The target is the LUD domain-containing protein from Anaerolineae bacterium.

Target sequence: MKPVISETLIHIFLKNLEALGASWELEANPIAARLALLRYLQELKRPEILAWRPEALPLPGLAEAMAGIGLTLIPTQRRNLNPNLLVGLTSADAALADTGSLVLHLQEGRSWLPGLITLHHVALLPLDRLFPDMAAWRRAWMRTRPQDLASTLIITGPSRADDIELHPHRGMFGPGRQHVILYHASGQT
Starting binder sequence: MTIEELFEVLEEQAKSDDPETRRVAKGLLAFLESGSDEAKKVQEELQEDPELLEFVIERLKARRRQ

This is the structural model for those sequences.
Amino acid sequence: MKPVISETLIHIFLKNLEALGASWELEANPIAARLALLRYLQELKRPEILAWRPEALPLPGLAEAMAGIGLTLIPTQRRNLNPNLLVGLTSADAALADTGSLVLHLQEGRSWLPGLITLHHVALLPLDRLFPDMAAWRRAWMRTRPQDLASTLIITGPSRADDIELHPHRGMFGPGRQHVILYHASGQT
Amino acid sequence: MTIEELFEVLEEQAKSDDPETRRVAKGLLAFLESGSDEAKKVQEELQEDPELLEFVIERLKARRRQ
């Protein structure tokens, strides 16, 4: 039995996303999330989307679905990438409610490019990947994949840095714009 | 193209009068200079893959389209 994710935790995360200047949509199930994603990408009017490899995305068949509405999923491992790829698509391997952060575990087919070099990062977040804070995430994650911390990118909203000085817990680095589609991965209502 | 050239592009764009260009440049610069293991791996990747480095530099130089 999969637990229902706390509505309080979701509310905290969404408030922190908004405070960071990111936008979001919350969907009841994966089918609704897929439709929300396709609708959102189509309205950006950019036919090519720089993305994690389809197998790394949490919704199946996205490459085919995107093609059906005139969009092309461009995997980050493709050679000769078009420099006008302005929209990036990833999932998030975790999210941190207290900071509004997305955690991306980078590996083959899941590169840093869509989250950091595009103007507009769109992220899919299954809600069973939402944690209250970094400590909770680290405890859960370290039990299964302890060596992957060296390949972890944490994005906290769109970039807000005015200079190069480092500050904890603020959006020091991230995309120019960020949109997060959250959804209940197995629950309804 | 060289990783020094990438840093020069980022430093110039961090002073851009276009907010989105400035945000991306400052964010990527802060990441690459963070000293994290991931940033070091990304810098190594860029040094070892000239096509990727060229794409990143060209992506950054590509302005918003009219």

Every structure and every outcome here is computed, not measured: a shift in binding reflects how a structure prediction model rates each variant's interface with the target.

Trial 1. The parent, meaning the best design so far, is the starting binder. Is E33Y plus E51D likely to make the binder stickier toward the target?
Prediction: No, likely less sticky. The parent stays. Residue 33, on binder helix 2, has no lasting target contact before or after. On helix 4, E51 pairs its negative charge with the target's R79, rests against R79 and N80, and hydrogen-bonds to the backbone of N80. D51 keeps only the charge pair. Aspartate has the same charge on a shorter side chain, so lost reach may be the cost, though E33Y is not ruled out.

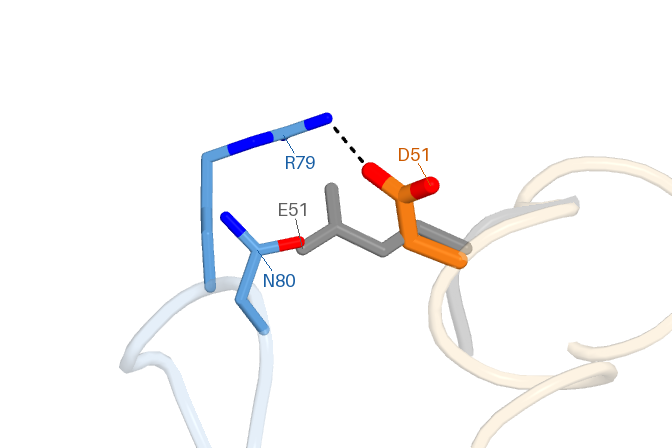
Binder change E51D near target residues R79 and N80, with the old side chain in gray, the new one in orange and the target in blue. Only one of the repeated predictions is pictured each time, with dashes for its possible hydrogen bonds; some don't hold up in repeat predictions, and the text doesn't count them.

Trial 2. For the E20Q and A30L variant, indicate the direction of any change in binding to the target.
Prediction: Downward; binding deteriorates. The parent stays. Both positions are on helix 2. E20 lies against the target's R177, while Q20 shifts to G176. A30 grazes M172 and F173, and L30 holds neither steadily. Nearby, F31 trades F173 for M172, and F55 loses I117. New contacts from E38 to A150 and from R59 to the backbone of L85 don't make up for this in the prediction. Glutamine lacks the negative charge that suits R177, which may contribute, but the two changes can't be separated.

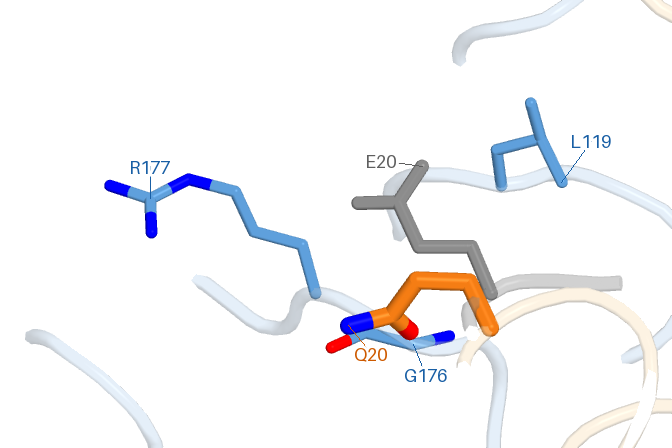
Binder change E20Q near target residues L119, G176 and R177.

Trial 3. Should E20D plus R59H be considered a gain-of-binding variant?
Prediction: No, binding is roughly neutral. The parent stays. D20 forms a salt bridge with the target's R177 and also reaches L119. On helix 4, the R59 side chain hydrogen-bonds to the backbone of P83 and lies against P83 and I117. H59 keeps both neighbors, adds L85, and moves its hydrogen bond to the backbone of L85. R63 gains contacts with I117 and L119, while L28 loses L116. Both replacements keep polar character, which may be why the exchange comes out even.

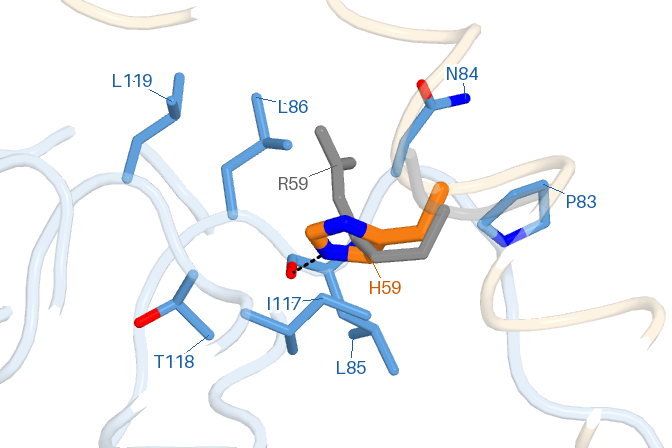
Binder change R59H near target residues P83, N84, L85, L86, I117, T118 and L119.

Trial 4. How would binding to the target shift if the binder took on R59F and A62Y?
Prediction: It would likely weaken. The parent stays. In the parent, R59 has the hydrogen bond and contacts just described, and A62, one helical turn along, lightly touches the target's P83 and N84. The model finds no dependable placement for the variant, so its new contacts can't be read. Phenylalanine can't replace arginine's side-chain hydrogen bond, and tyrosine is much bulkier than alanine. Either could matter, and the trial doesn't say which.

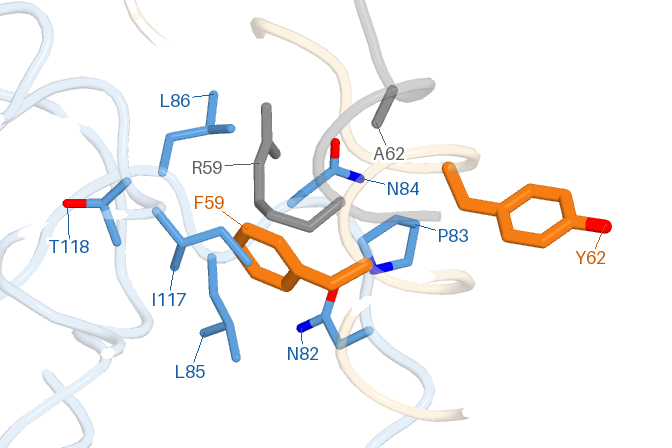
Binder changes R59F and A62Y near target residues N82, P83, N84, L85, L86, I117 and T118.

Trial 5. Is F55I plus V56F likely to make the binder stickier toward the target?
Prediction: No, likely far less sticky. The parent stays. F55, on helix 4, lies against five target residues: L81, N82, P83, L113 and I117. Its neighbor V56 makes light contact with W112, L113 and I117. With both changed, no trustworthy complex emerges to compare. Isoleucine is smaller than phenylalanine and not aromatic, so it may fill the space at 55 poorly, while the larger F56 may crowd its surroundings. The blame remains shared.

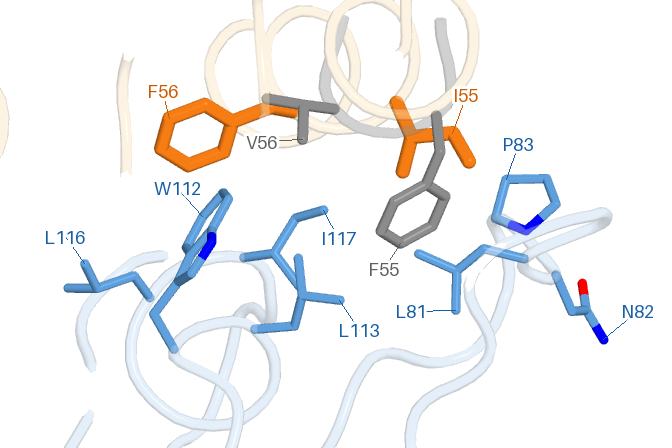
Binder changes F55I and V56F near target residues L81, N82, P83, W112, L113, L116 and I117.

Trial 6. For the E20M and V42G variant, indicate the direction of any change in binding to the target.
Prediction: Sharply downward; binding deteriorates. The parent stays. E20 lies against the target's R177, and V42, on helix 3, against W112. The variant's pose is too uncertain to show what replaces them. Methionine removes a negative charge beside an arginine, and glycine removes the whole side chain facing the tryptophan. Both losses are plausible causes, and neither is isolated.

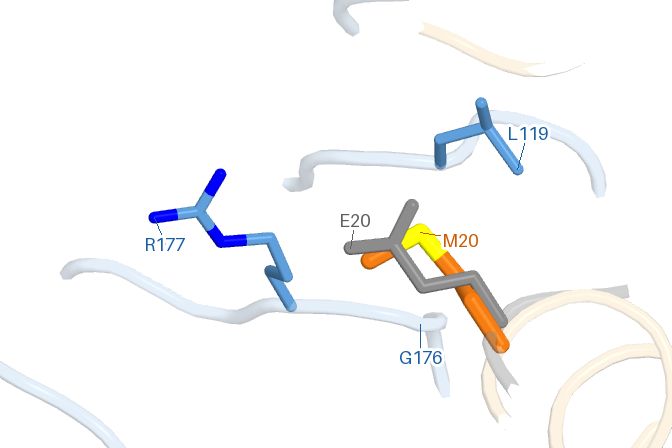
Binder change E20M, laid onto the earlier design's pose, near target residues L119, G176 and R177.

Trial 7. Should V24I plus K41S be considered a gain-of-binding variant?
Prediction: No, it loses binding, and by a wide margin. The parent stays. V24, on helix 2, sits against the target's I117. K41, on helix 3, hydrogen-bonds to S151. The model can't place the variant reliably. Isoleucine is slightly larger than valine, and serine is much shorter than lysine, so a tight fit or a lost reach could be involved. The contacts don't decide between them.

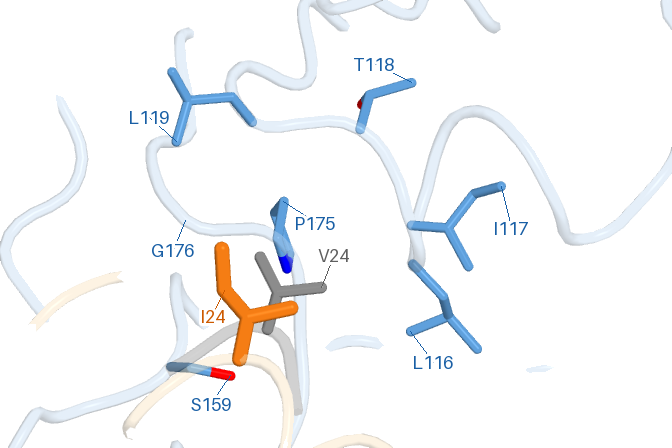
Binder change V24I near target residues L116, I117, T118, L119, S159, P175 and G176.

Trial 8. How would binding to the target shift if the binder took on G27N and E38V?
Prediction: It would probably strengthen. Both changes carry forward into a new parent. On helix 2, G27 brushes S159, M172, F173 and G174, while N27 brushes G157 and S159. On helix 3, E38 lies against the target's L106, S151 and T152. V38 gives up L106, keeps the other two, and gains a backbone-to-backbone hydrogen bond with A150. None of E38's listed neighbors is charged, so an uncharged valine may suit the spot better. G27N may also contribute.

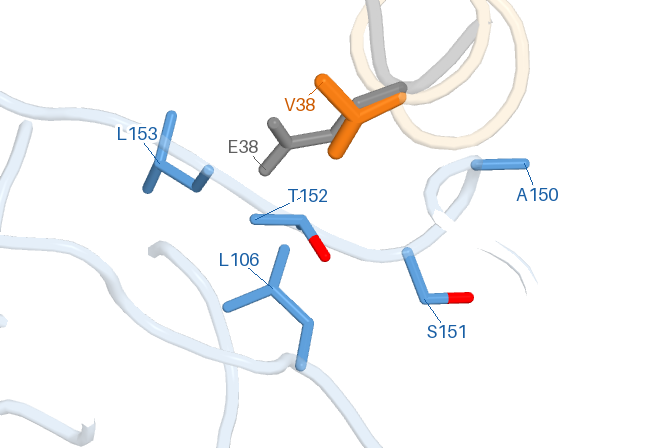
Binder change E38V near target residues L106, A150, S151, T152 and L153.

Trial 9. Is F31I plus D49G likely to make the binder stickier toward the target?
Prediction: No, likely far less sticky. The parent, with N27 and V38, stays. F31, on helix 2, lies against the target's L116 and L153, and I31 keeps only L116. D49, in a loop, forms a salt bridge with R79, and G49 has no side chain to do so. E51 also loses its packing on R79 and N80 and its hydrogen bond to N80's backbone. L60 gains I117. A smaller nonpolar group and a missing charge are both likely costs, but their shares are unknown.

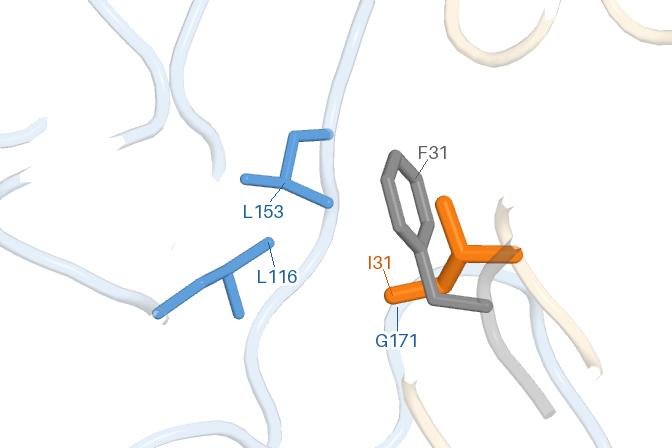
Binder change F31I near target residues L116, L153 and G171.

Trial 10. For the A14S and R63G variant, indicate the direction of any change in binding to the target.
Prediction: Strongly upward; binding improves. Both changes carry forward, joining N27 and V38 in the new parent. Residue 14, on helix 1, touches no target residue before or after. R63, in a loop, has no steady contact, and G63 only brushes the target's L119. Elsewhere V24 gains L119, while E51 stops packing on N80. These small shifts don't explain so large a predicted gain, and neither change can be credited alone.

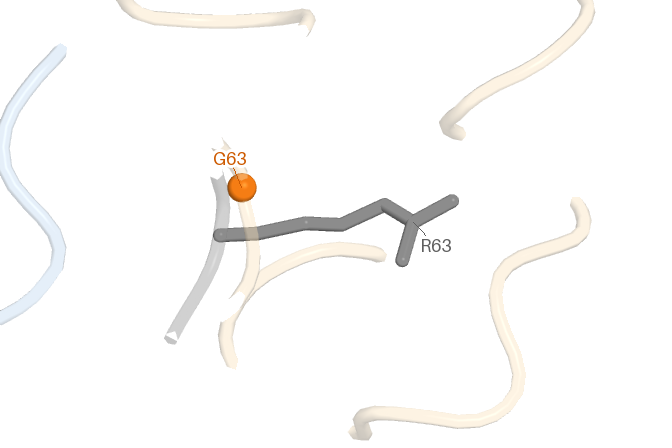
Binder change R63G, with no target residue close enough to be drawn.

Trial 11. Should R23K plus R64A be considered a gain-of-binding variant?
Prediction: No, binding is roughly neutral. The parent stays. On helix 2, R23 lies against the target's P158 and G176, and its side chain hydrogen-bonds to the backbones of S159 and G176. K23 has only light contacts with P158, F173, G174 and P175. A64 lightly meets L86 and L119, where R64 has no steady contact, and R59 loses its packing on P83. Lysine retains the positive charge, which may soften the loss of arginine's hydrogen bonds.

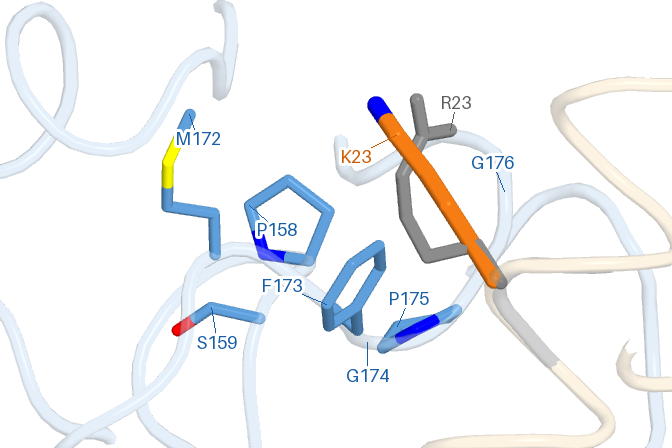
Binder change R23K near target residues P158, S159, M172, F173, G174, P175 and G176.

Trial 12. How would binding to the target shift if the binder took on Q13E and L60I?
Prediction: It would probably not shift much. The parent stays. Residue 13, on helix 1, is out of contact with the target either way. On helix 4, L60 has no steady contact and I60 only skims I117. Leucine and isoleucine are similar in size and both nonpolar, so a small effect is unsurprising.

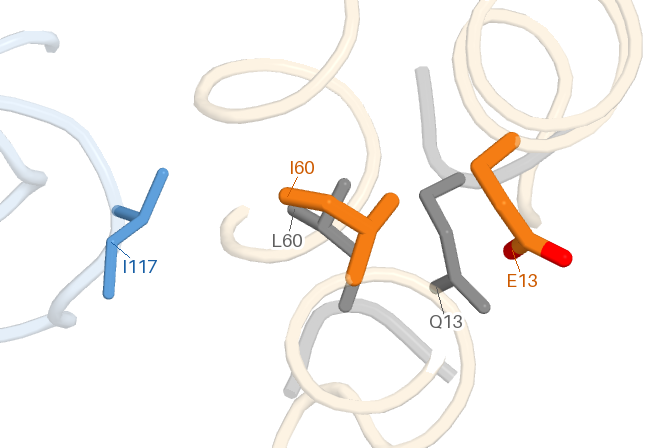
Binder changes L60I and Q13E, with target residue I117.

Trial 13. Is Q13E plus R23K likely to make the binder stickier toward the target?
Prediction: No, likely about unchanged. The parent stays. Residue 13 again touches nothing on the target. This time K23 keeps the hydrogen bond to G176's backbone and the packing on G176, but loses P158 and the bond to S159. F31 gains A161, and Q66 gains N84. Lysine's positive, flexible side chain seems an adequate stand-in for arginine here.

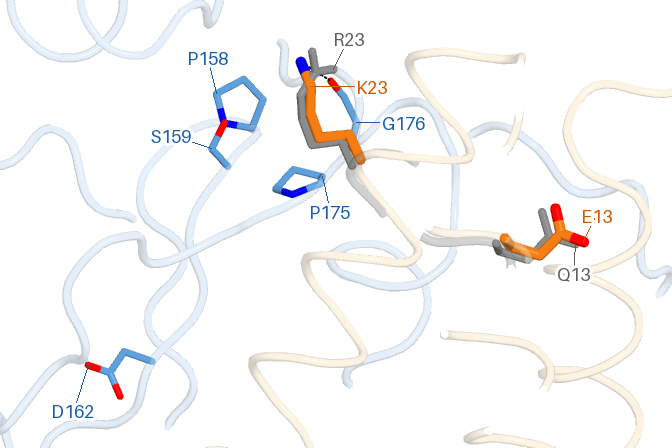
Binder changes R23K and Q13E near target residues P158, S159, D162, P175 and G176.

Trial 14. For the L46N and E51L variant, indicate the direction of any change in binding to the target.
Prediction: Sharply downward; binding deteriorates. The parent stays. L46, on helix 3, lies against the target's W112. E51 pairs with R79 and hydrogen-bonds to the backbone of N80. The variant has no believable docked arrangement. It puts a polar group against a tryptophan and a nonpolar one beside an arginine, a poor chemical match at both places, though the trial can't divide the loss.

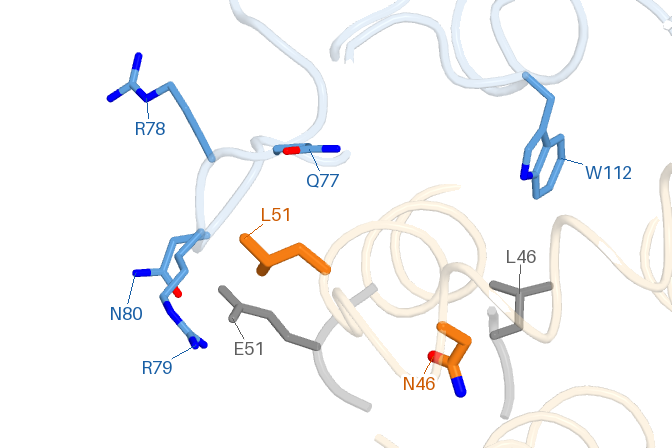
Binder changes E51L and L46N near target residues Q77, R78, R79, N80 and W112.

Trial 15. Should L28V plus K41D be considered a gain-of-binding variant?
Prediction: No, binding is roughly neutral. The parent stays. On helix 2, V28 keeps the target's W112 but loses L116. On helix 3, K41 touches A150 and hydrogen-bonds to S151, whereas D41 holds neither. F31 gains W112 and V38 gains L106, while V24 loses L119, E45 its hydrogen bond to W112, and L52 its contact with L113. Valine is still nonpolar, which may preserve enough of the fit. The K41 contacts, at least in this pairing, look dispensable.

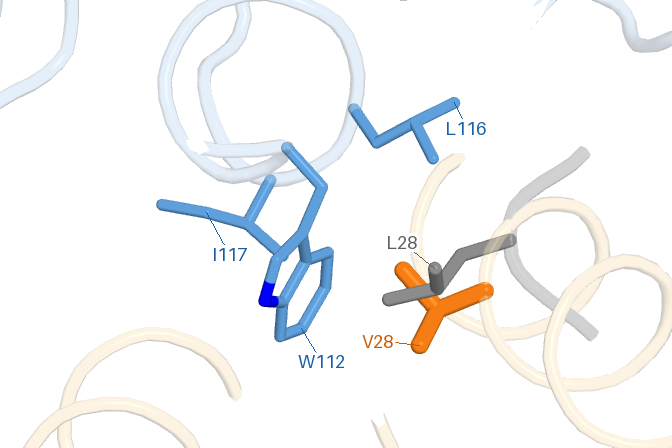
Binder change L28V near target residues W112, L116 and I117.

Trial 16. How would binding to the target shift if the binder took on R22I and D37P?
Prediction: It would probably not shift much. The parent stays. On helix 2, R22 forms a salt bridge with the target's D162, and I22 has no steady contact. Early in helix 3, D37 lies against A150, and P37 touches both L149 and A150. The added nonpolar contact may offset the lost charge pair.

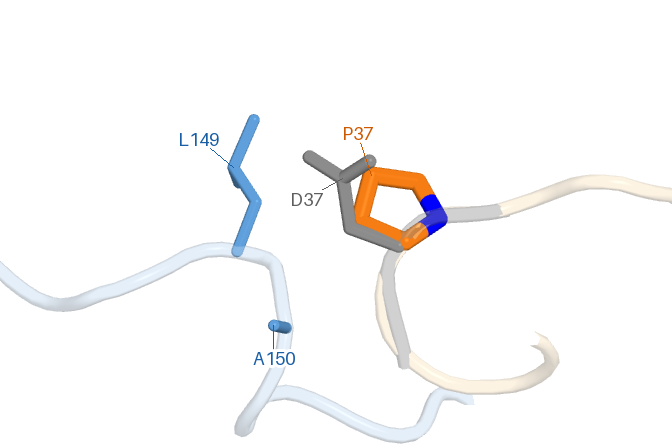
Binder change D37P near target residues L149 and A150.

Trial 17. Is D37E plus E58Y likely to make the binder stickier toward the target?
Prediction: No, likely about unchanged. The parent stays. E37 still lies against the target's A150, and on helix 4, Y58 still lies against P83, as E58 does. With each contact preserved, a neutral result is reasonable.

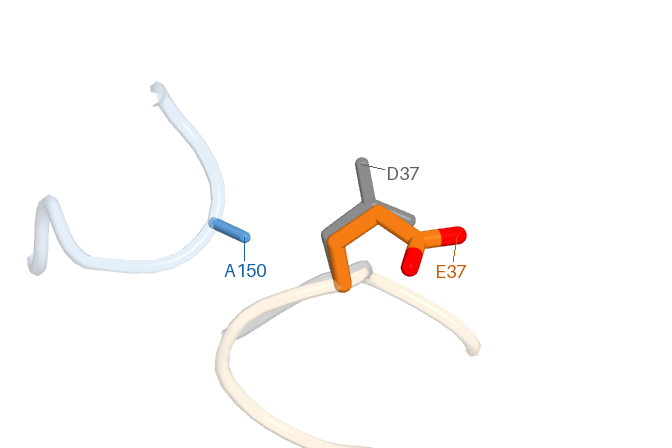
Binder change D37E near target residue A150.

The overall best is therefore the parent from trial 10, which carries G27N, E38V, A14S and R63G and is predicted to bind far better than the starting design.

Final binder sequence: MTIEELFEVLEEQSKSDDPETRRVAKNLLAFLESGSDVAKKVQEELQEDPELLEFVIERLKAGRRQ

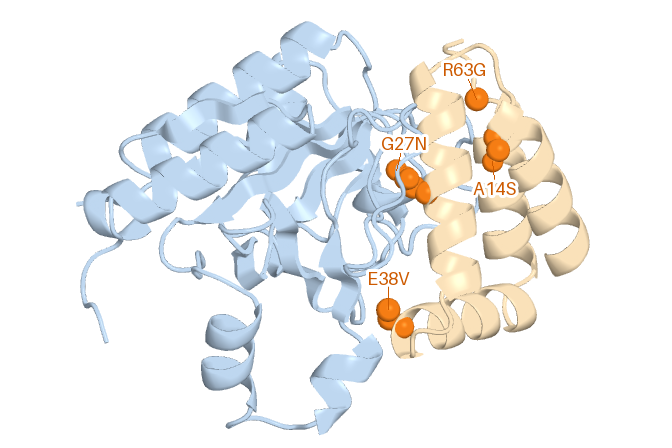
The whole final complex, with the target in pale blue, the binder in pale orange, and the side chains that differ from the start as orange spheres.

What does this target want from a binder? The predictions favor a nonpolar core facing the target's W112, L113, L116 and I117, supplied by V24, L28, F31, V42, L46, L52, F55 and V56. F31 and F55 appear to need large aromatic side chains, since the variants with isoleucine there fall sharply, though each has a second change. L28 tolerates valine. Avoid glycine at 42 and a polar residue at 46, with the same caution.

Around that core, charge and reach matter. Glutamate is favored at 51, facing R79 and N80: both the shorter aspartate and the nonpolar leucine come in losing pairs. At 59, near P83, arginine or histidine is favored over phenylalanine. At 20, an acid looks safer than glutamine or methionine, and at 23 lysine can stand in for arginine. Valine at 38 belongs to a winning pair, so it is a sensible choice rather than a proven cause.

Positions 13, 37, 58 and 60 look forgiving, so changes there are expected to do little. The largest predicted gain comes with A14S and R63G, which hardly touch the target: a contact list alone doesn't reveal everything that the prediction rewards.